# A nanobody against a Streptomyces endonuclease domain-containing protein

The starting design was a 115-residue nanobody that sat with all three CDRs against a largely helical patch of its target, an endonuclease domain-containing protein from Streptomyces. All structures and binding effects here were computed, not measured.

Target sequence: MYWCTCCQQELPLSDFRVDGQRGLPRSQCRLCAGIDLRAAKHQRSFIEILRLFKHQGFKCALCPVVHEHENGLHLDHDHKCCPNKGESCGKCIRGLLCWGCNAGAIPWYERIRGVHLPYEPLESYLDRPPALVIGLITRDA

Starting design: EVQLVESGGGLVQAGESLRLSCAASGSSSSGLPMGWYRQPPGKQREGVAAILHFRIKLYAESVKGRFAISKANAKNTVYLQMNSLRPEDTAVYYCKVLYDGNEYWGQGTQVTVSS

Modelled complex:
Amino acid sequence: MYWCTCCQQELPLSDFRVDGQRGLPRSQCRLCAGIDLRAAKHQRSFIEILRLFKHQGFKCALCPVVHEHENGLHLDHDHKCCPNKGESCGKCIRGLLCWGCNAGAIPWYERIRGVHLPYEPLESYLDRPPALVIGLITRDA
Amino acid sequence: EVQLVESGGGLVQAGESLRLSCAASGSSSSGLPMGWYRQPPGKQREGVAAILHFRIKLYAESVKGRFAISKANAKNTVYLQMNSLRPEDTAVYYCKVLYDGNEYWGQGTQVTVSS
């Protein structure tokens, strides 16, 4: 068991990235390090991103069953506002998605939205994403 | 870049089935969203079905319950099983993939359903 300095818990070694040269775990667990990275990339605080994770139950907002957990969840944002992948102004973030939904389903669906093949779960997500539901963003943007 | 090879079209009687396939090559990613569109004679191209994630499948209302989309991710190949075909399903069927922000289209395969 190893101590995570961020969440202040003892966790198994598998919850940490290991320094390849020393074979020792890093000071933060994978979850906390991932929250810090997303917070930095999206101009948000750790606590704000953690609120989003907790709201979604640490699961993809679109998948009823999470299959791609090894790399964690990706923070989706409106690319019309901030076109760069993996980073944003923080005002256009939407929710946490698995890789397949974030890199595939959302970009594909947005190209056909309002024209072909409506799908209620994706419409719901795009109209009222988790970040809007918990008050991290507003619709005035 | 990405090349799409479509097959499985043909002439069939109403009520029969066809299975279309589309293989995408030239990409290292196996998780690409793929879909089928069709262009009926004298009409605009319309969406038929798409598979965006193995659990996220989209269908036009006119084909729900009759058509089924599936994908072999290891081959980047999408399939469209078309059952209970009707004369109004007659169209050129096109495969589409989205890769690296660009749309790629197949050349199309003719499906003709006679009464």
């Amino acid at each position: 068991m190893y101590w995570c300095t961020c969440c202040q818990q003892e966790l198994p070694l598998s919850d940490f990235r290991v320094d390849g040269q020393r074979g020792l775990p890093r000071s933060q667990c994978r979850l906390c390090a991932g929250i810090d990275l997303r917070a930095a990339k999206h101009q948000r605080s750790f606590i704000e991103i953690l609120r989003l994770f907790k709201h979604q139950g640490f699961k993809c907002a679109l998948c009823p069953v999470v299959h791609e957990h090894e790399n964690g969840l990706h923070l989706d944002h409106d690319h019309k506002c901030c076109p760069n992948k993996g980073e944003s102004c923080g005002k256009c973030i939407r929710g946490l998605l698995c890789w397949g939904c974030n890199a595939g389903a959302i970009p594909w669906y947005e190209r056909i939205r309002g024209v072909h093949l409506p799908y209620e779960p994706l419409e719901s997500y795009l109209d009222r994403p988790p970040a809007l539901v918990i008050g991290l963003i507003t619709r005035d943007a | 870049e990405v090349q799409l090879v479509e097959s499985g079209g043909g002439l069939v009687q109403a009520g029969e089935s066809l299975r279309l396939s589309c293989a995408a090559s030239g990409s290292s990613s196996s998780g690409l969203p793929m879909g089928w569109y069709r262009q009926p004679p004298g009409k605009q191209r319309e969406g038929v079905a798409a598979i965006l994630h193995f659990r996220i499948k989209l269908y036009a209302e006119s084909v729900k319950g009759r058509f089924a989309i599936s994908k072999a991710n290891a081959k980047n190949t999408v399939y469209l099983q078309m059952n209970s075909l009707r004369p109004e399903d007659t169209a050129v069927y096109y495969c589409k993939v989205l890769y690296d922000g660009n749309e790629y289209w197949g050349q199309g395969t003719q499906v003709t359903v006679s009464s």

Numbering is sequential along each chain and follows no antibody scheme. Binder Pro33 in CDR1, Ala50 and Leu52 in CDR2, and Lys96 and Leu98 in CDR3 gathered around target Trp108. CDR2 also reached the target loops carrying Pro64 and Tyr119, while CDR3 made polar contacts with target Arg111.

## 1. Tyrosine in place of Leu58

Binder Leu58 lay against target Tyr109, Leu117 and Tyr119. In the prediction, tyrosine here appeared to impair binding severely. The variant could not be placed reliably, so crowding by the larger ring was only a possible cause. The starting design remained the working design.

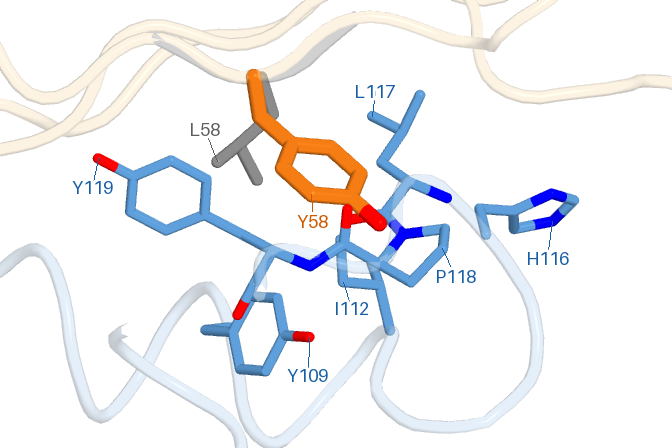
Tyrosine (orange) in place of Leu58 (gray), overlaid on the earlier pose, with target Tyr109, Leu117 and Tyr119 (blue). Here and below, any dashes link polar atoms that lie close in one sampled model; the discussion ignores those that don't recur across predictions.

## 2. Threonine in place of His53, valine in place of Asn102

Binder His53 touched target Gly100 and Cys101, while Asn102 in CDR3 had no steady partner. The computed verdict on the pair was improved binding, and both changes entered the working design. Thr53 kept the same contacts, and Val102 grazed target Arg111. Compact threonine may have fitted the helix better, but neither change was tested alone.

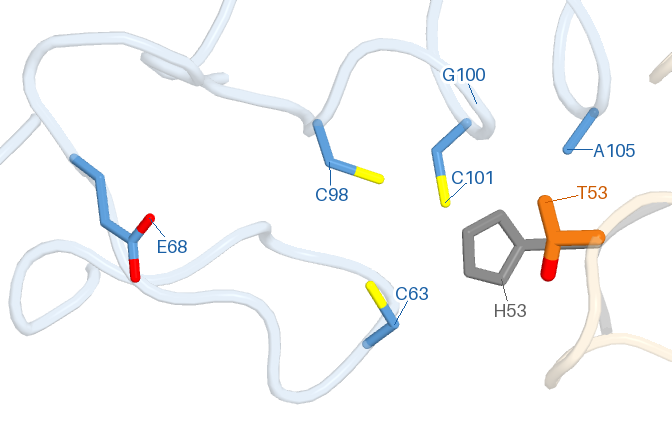
Threonine in place of His53, with target Gly100 and Cys101.

## 3. Tyrosine in place of Ala50, phenylalanine in place of Leu98

Both binder residues touched target Trp108, and Leu98 also met target Pro107 and Arg111. With these changes applied, predicted binding was greatly reduced, and they were dropped. No dependable pose emerged. The space around the tryptophan may have been too tight for one or both new rings.

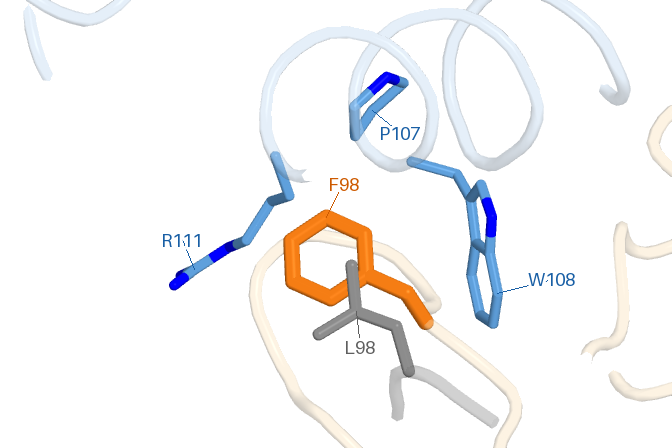
Phenylalanine in place of Leu98, with target Pro107, Trp108 and Arg111.

## 4. Tyrosine in place of Arg55

Arg55 in CDR2 rested on target Pro64. When tyrosine went in, predicted affinity rose, and the change was carried forward. Tyr55 spread across target Cys63, Pro64 and Val65. A broad ring probably suited this nonpolar loop better than a flexible, charged side chain did.

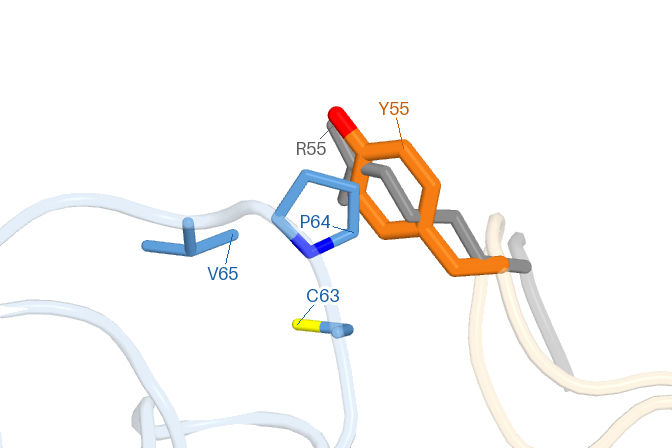
Tyrosine in place of Arg55, with target Cys63, Pro64 and Val65.

## 5. Glutamate in place of Phe54

Binder Phe54 had touched target His67 at the start but by now had no steady contact. Modelled binding by the glutamate variant surpassed that of the working design, which it replaced. Glu54 had no steady partner either, so contacts did not explain the gain. A charged group may simply have suited a position left facing water.

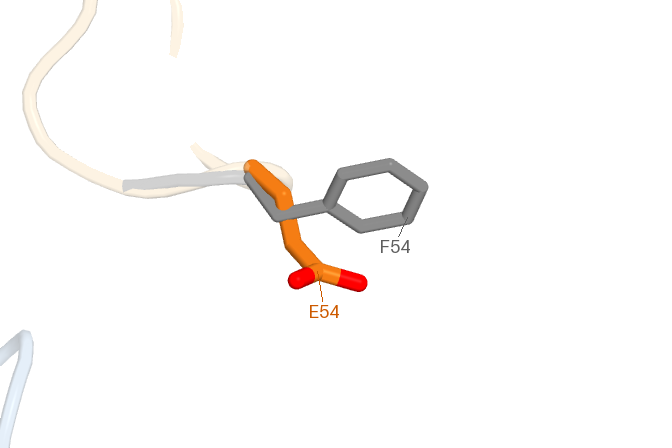
Glutamate in place of Phe54, with no target residue near enough to draw.

## 6. Asparagine in place of Pro33

Binder Pro33 sat against target Gly104 and Trp108. Asparagine was predicted to leave the binder far less able to bind, and proline stayed. Asn33 touched the same residues, but binder Tyr55 lost target Val65 and binder Leu98 lost target Pro107. Proline's rigid ring may have helped seat the wider interface.

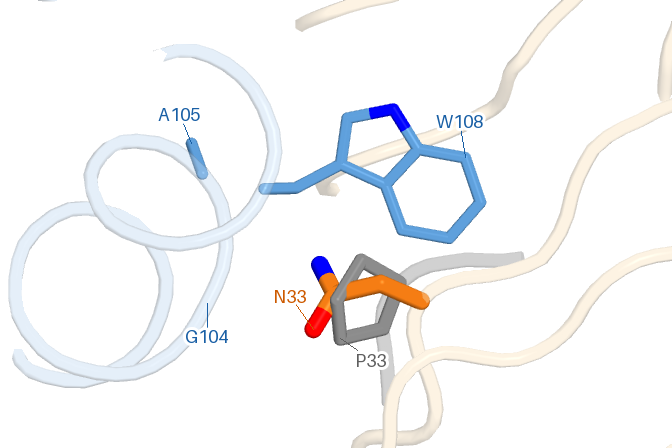
Asparagine in place of Pro33, with target Gly104, Ala105 and Trp108.

## 7. Aspartate in place of Glu103

Glu103 in CDR3 lay along target Arg111 and formed a salt bridge with it. Aspartate appeared to have no real effect on computed binding and was not adopted. The shorter acid lost the packing, and binder Lys96 came near the like charge of Arg111. The salt bridge survived, which perhaps mattered more.

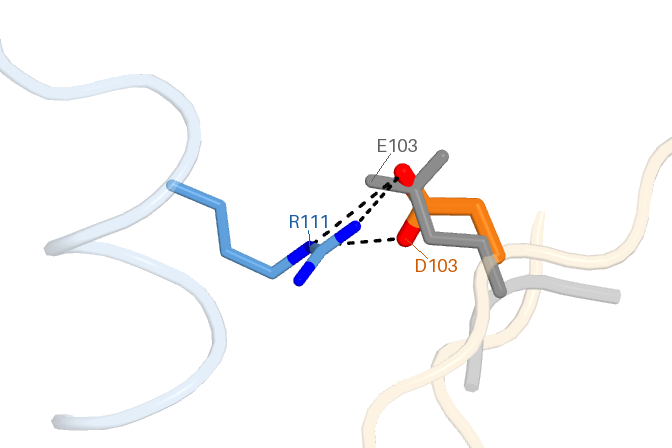
Aspartate in place of Glu103, with target Arg111.

## 8. Tyrosine in place of Thr53

Binder Thr53 nestled against target Gly100 and Cys101. The predicted verdict on tyrosine was sharply reduced binding, so threonine remained. Tyr53 touched target Cys98 and Gly100 but no longer Cys101, suggesting that the ring was too long for threonine's spot.

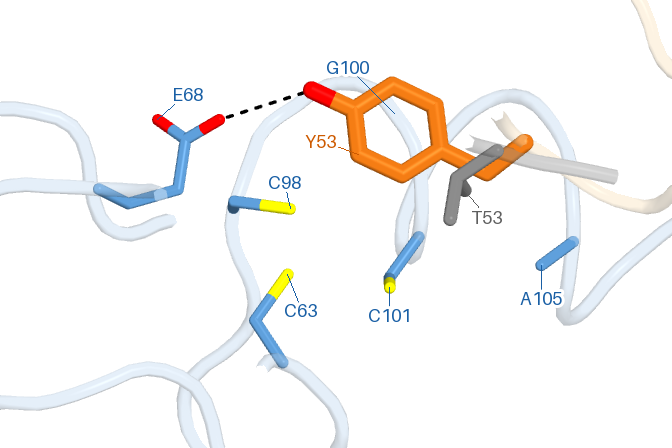
Tyrosine in place of Thr53, with target Cys98, Gly100 and Cys101.

## 9. Tyrosine in place of Pro33, glutamine in place of Gly101

Binder Pro33 met target Gly104 and Trp108, and binder Gly101 made a backbone hydrogen bond to target Arg111. With both changes applied, binding was expected to be much weaker, and neither was kept. Gln101 preserved the bond. Tyr33 retained proline's partners, adding target Ala103 and a hydrogen bond to the Gly104 backbone. These contacts did not explain the loss; removing proline's constraint was a plausible but unisolated cause.

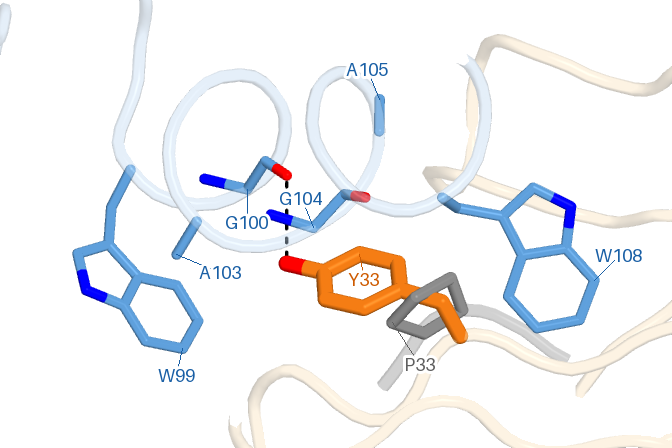
Tyrosine in place of Pro33, with target Ala103, Gly104 and Trp108.

## 10. Alanine in place of Asp100

In the working design, Asp100 of CDR3 formed a salt bridge with target Lys85. When alanine went in, predicted affinity held, and the working design stood. Ala100 had no lasting contact. The bridge probably contributed little, as is common when water competes for the charges.

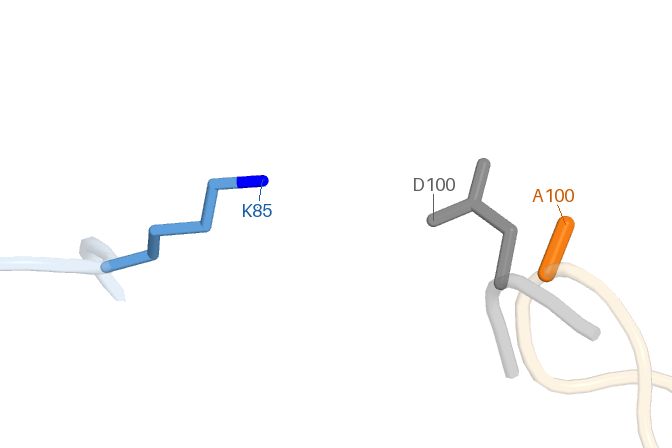
Alanine in place of Asp100, with target Lys85.

## 11. Phenylalanine in place of Tyr55

Binder Tyr55 covered target Cys63, Pro64 and Val65. Computed binding by the phenylalanine variant resembled that of the working design, which kept tyrosine. Phe55 held on to Cys63 and Pro64 but not Val65, implying that the ring mattered more than its hydroxyl.

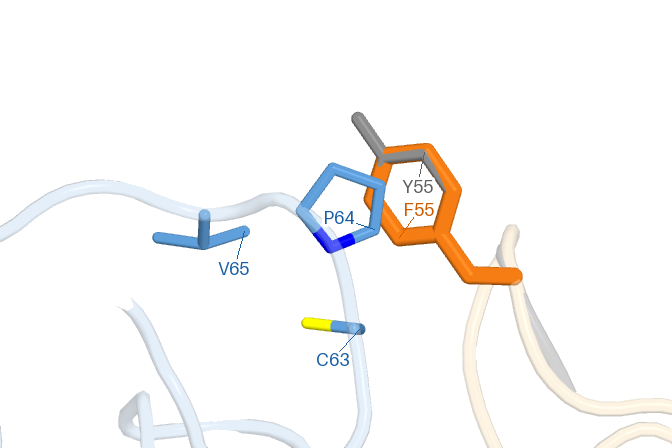
Phenylalanine in place of Tyr55, with target Cys63, Pro64 and Val65.

## 12. Lysine in place of Ser30

Ser30 in CDR1 only brushed target Trp99. Lysine was expected to leave the binder about as able to bind, and it was not carried forward. Lys30 found no stable partner, although binder Tyr37 now touched target Trp108. Position 30 seemed too peripheral to matter much.

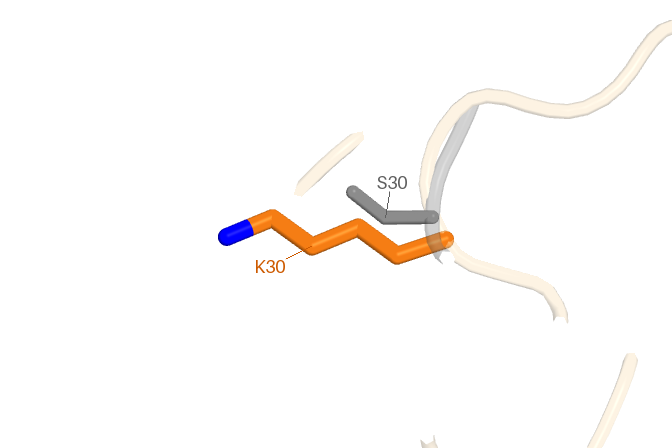
Lysine in place of Ser30, with no target residue near enough to draw.

## 13. Aspartate in place of Gly101

Binder Gly101 hydrogen-bonded to target Arg111 through its backbone. Aspartate appeared to make little difference to modelled binding, so glycine stayed. Asp101 made the same bond without adding a salt bridge. A main-chain contact presumably depended little on the side chain.

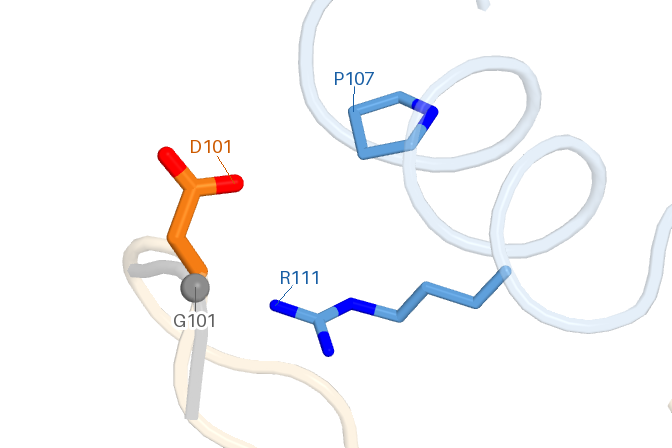
Aspartate in place of Gly101, with target Pro107 and Arg111.

## 14. Valine in place of Leu98

Binder Leu98 pressed against target Pro107, Trp108 and Arg111. The computed verdict on valine was reduced binding, and leucine was retained. Val98 still met Trp108 and Arg111 but missed Pro107, probably because it was too short to span this face of the helix.

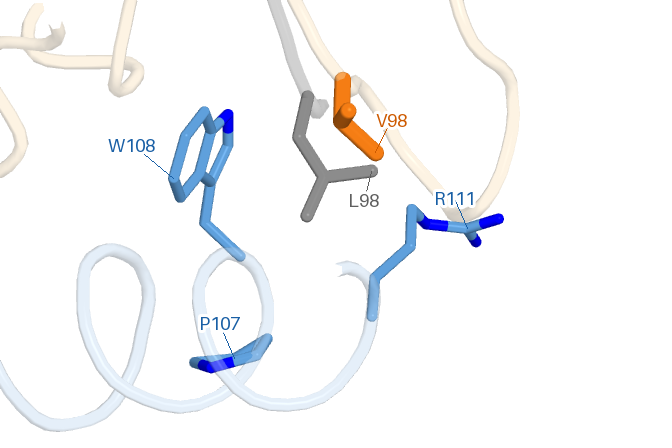
Valine in place of Leu98, with target Pro107, Trp108 and Arg111.

## 15. Tyrosine in place of Leu58, alanine in place of Val97

Binder Leu58 touched target Tyr109, Leu117 and Tyr119, while binder Val97 skimmed target Trp108. With both changes applied, predicted binding was maintained, and the working design stood. Tyr58 lost Tyr109, kept the other partners and hydrogen-bonded to Trp108, which Ala97 still skimmed. Tyrosine had fared far worse in design 1. Either Ala97 or the changes adopted since might have accommodated it, and this design could not tell them apart.

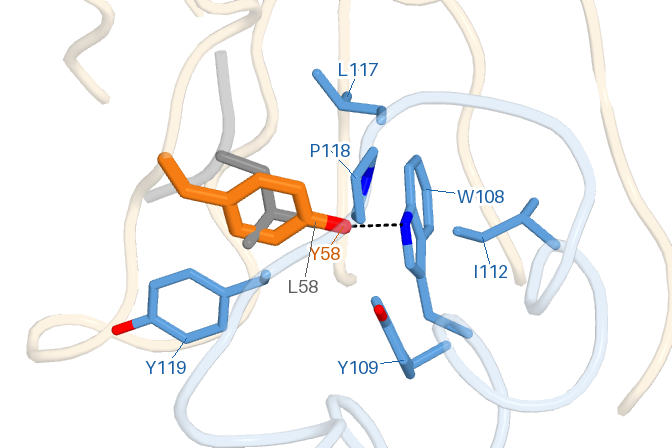
Tyrosine in place of Leu58, with target Trp108, Tyr109, Leu117 and Tyr119.

## 16. Glutamate in place of Asp100

Binder Asp100 paired with target Lys85. When the longer acid went in, expected affinity held, and aspartate stayed. Glu100 made no consistent contact despite keeping the charge. As with alanine, the salt bridge seemed dispensable.

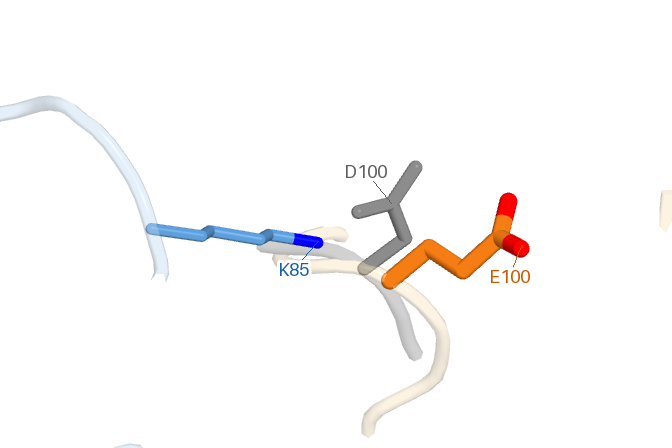
Glutamate in place of Asp100, with target Lys85.

## 17. Leucine in place of Pro33, arginine in place of Leu58

Binder Pro33 rested on target Gly104 and Trp108, and binder Leu58 on target Tyr109, Leu117 and Tyr119. Predicted binding by this variant trailed far behind the working design, and it was set aside. Its pose was too uncertain to assign contacts. Losing proline's rigidity, pushing a charge into a nonpolar patch, or both could have been responsible.

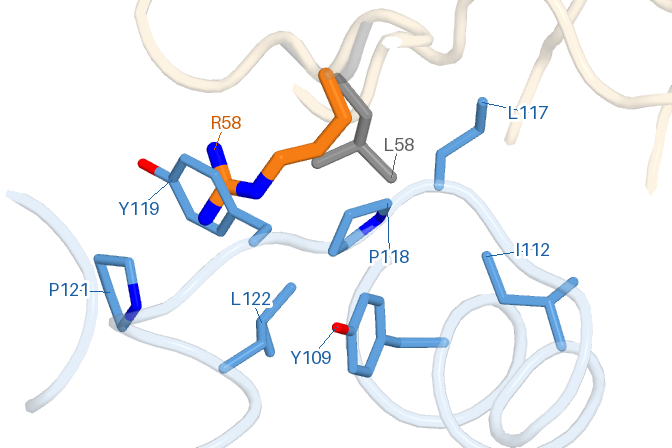
Arginine in place of Leu58, overlaid on the earlier pose, with target Tyr109, Leu117 and Tyr119.

## The final design

Design 5 was the best overall, carrying Thr53, Glu54, Tyr55 and Val102. It was predicted to bind far better than the starting design, and its interface was modelled with confidence.

Final sequence: EVQLVESGGGLVQAGESLRLSCAASGSSSSGLPMGWYRQPPGKQREGVAAILTEYIKLYAESVKGRFAISKANAKNTVYLQMNSLRPEDTAVYYCKVLYDGVEYWGQGTQVTVSS

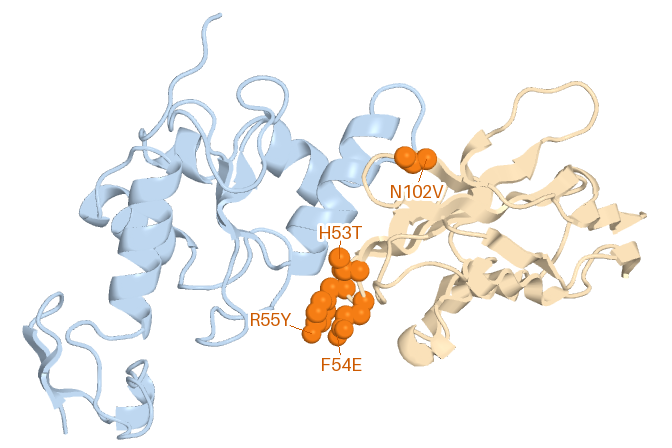
The whole final complex, with the target pale blue, the binder pale orange and side chains that differ from the start as orange spheres.

## What the target wanted from a binder

The predictions favored a close, mostly nonpolar fit around target Trp108, made by binder Pro33, Ala50, Leu52, Lys96 and Leu98. Position 33 did best with proline, and position 98 with leucine's reach. In CDR2 they favored compact threonine at 53, glutamate over phenylalanine at 54, and an aromatic ring at 55 against the target's Pro64 loop. Leucine was the dependable choice at 58, where tyrosine was tolerated in only one context.

Target Arg111 was met by the binder's backbone at 101 and by either acid at 103, while binder positions 30 and 100 accepted the substitutions tried. The predictions argued against replacing Pro33, putting tyrosine at 53, shortening Leu98, or adding rings at 50 and 98 together.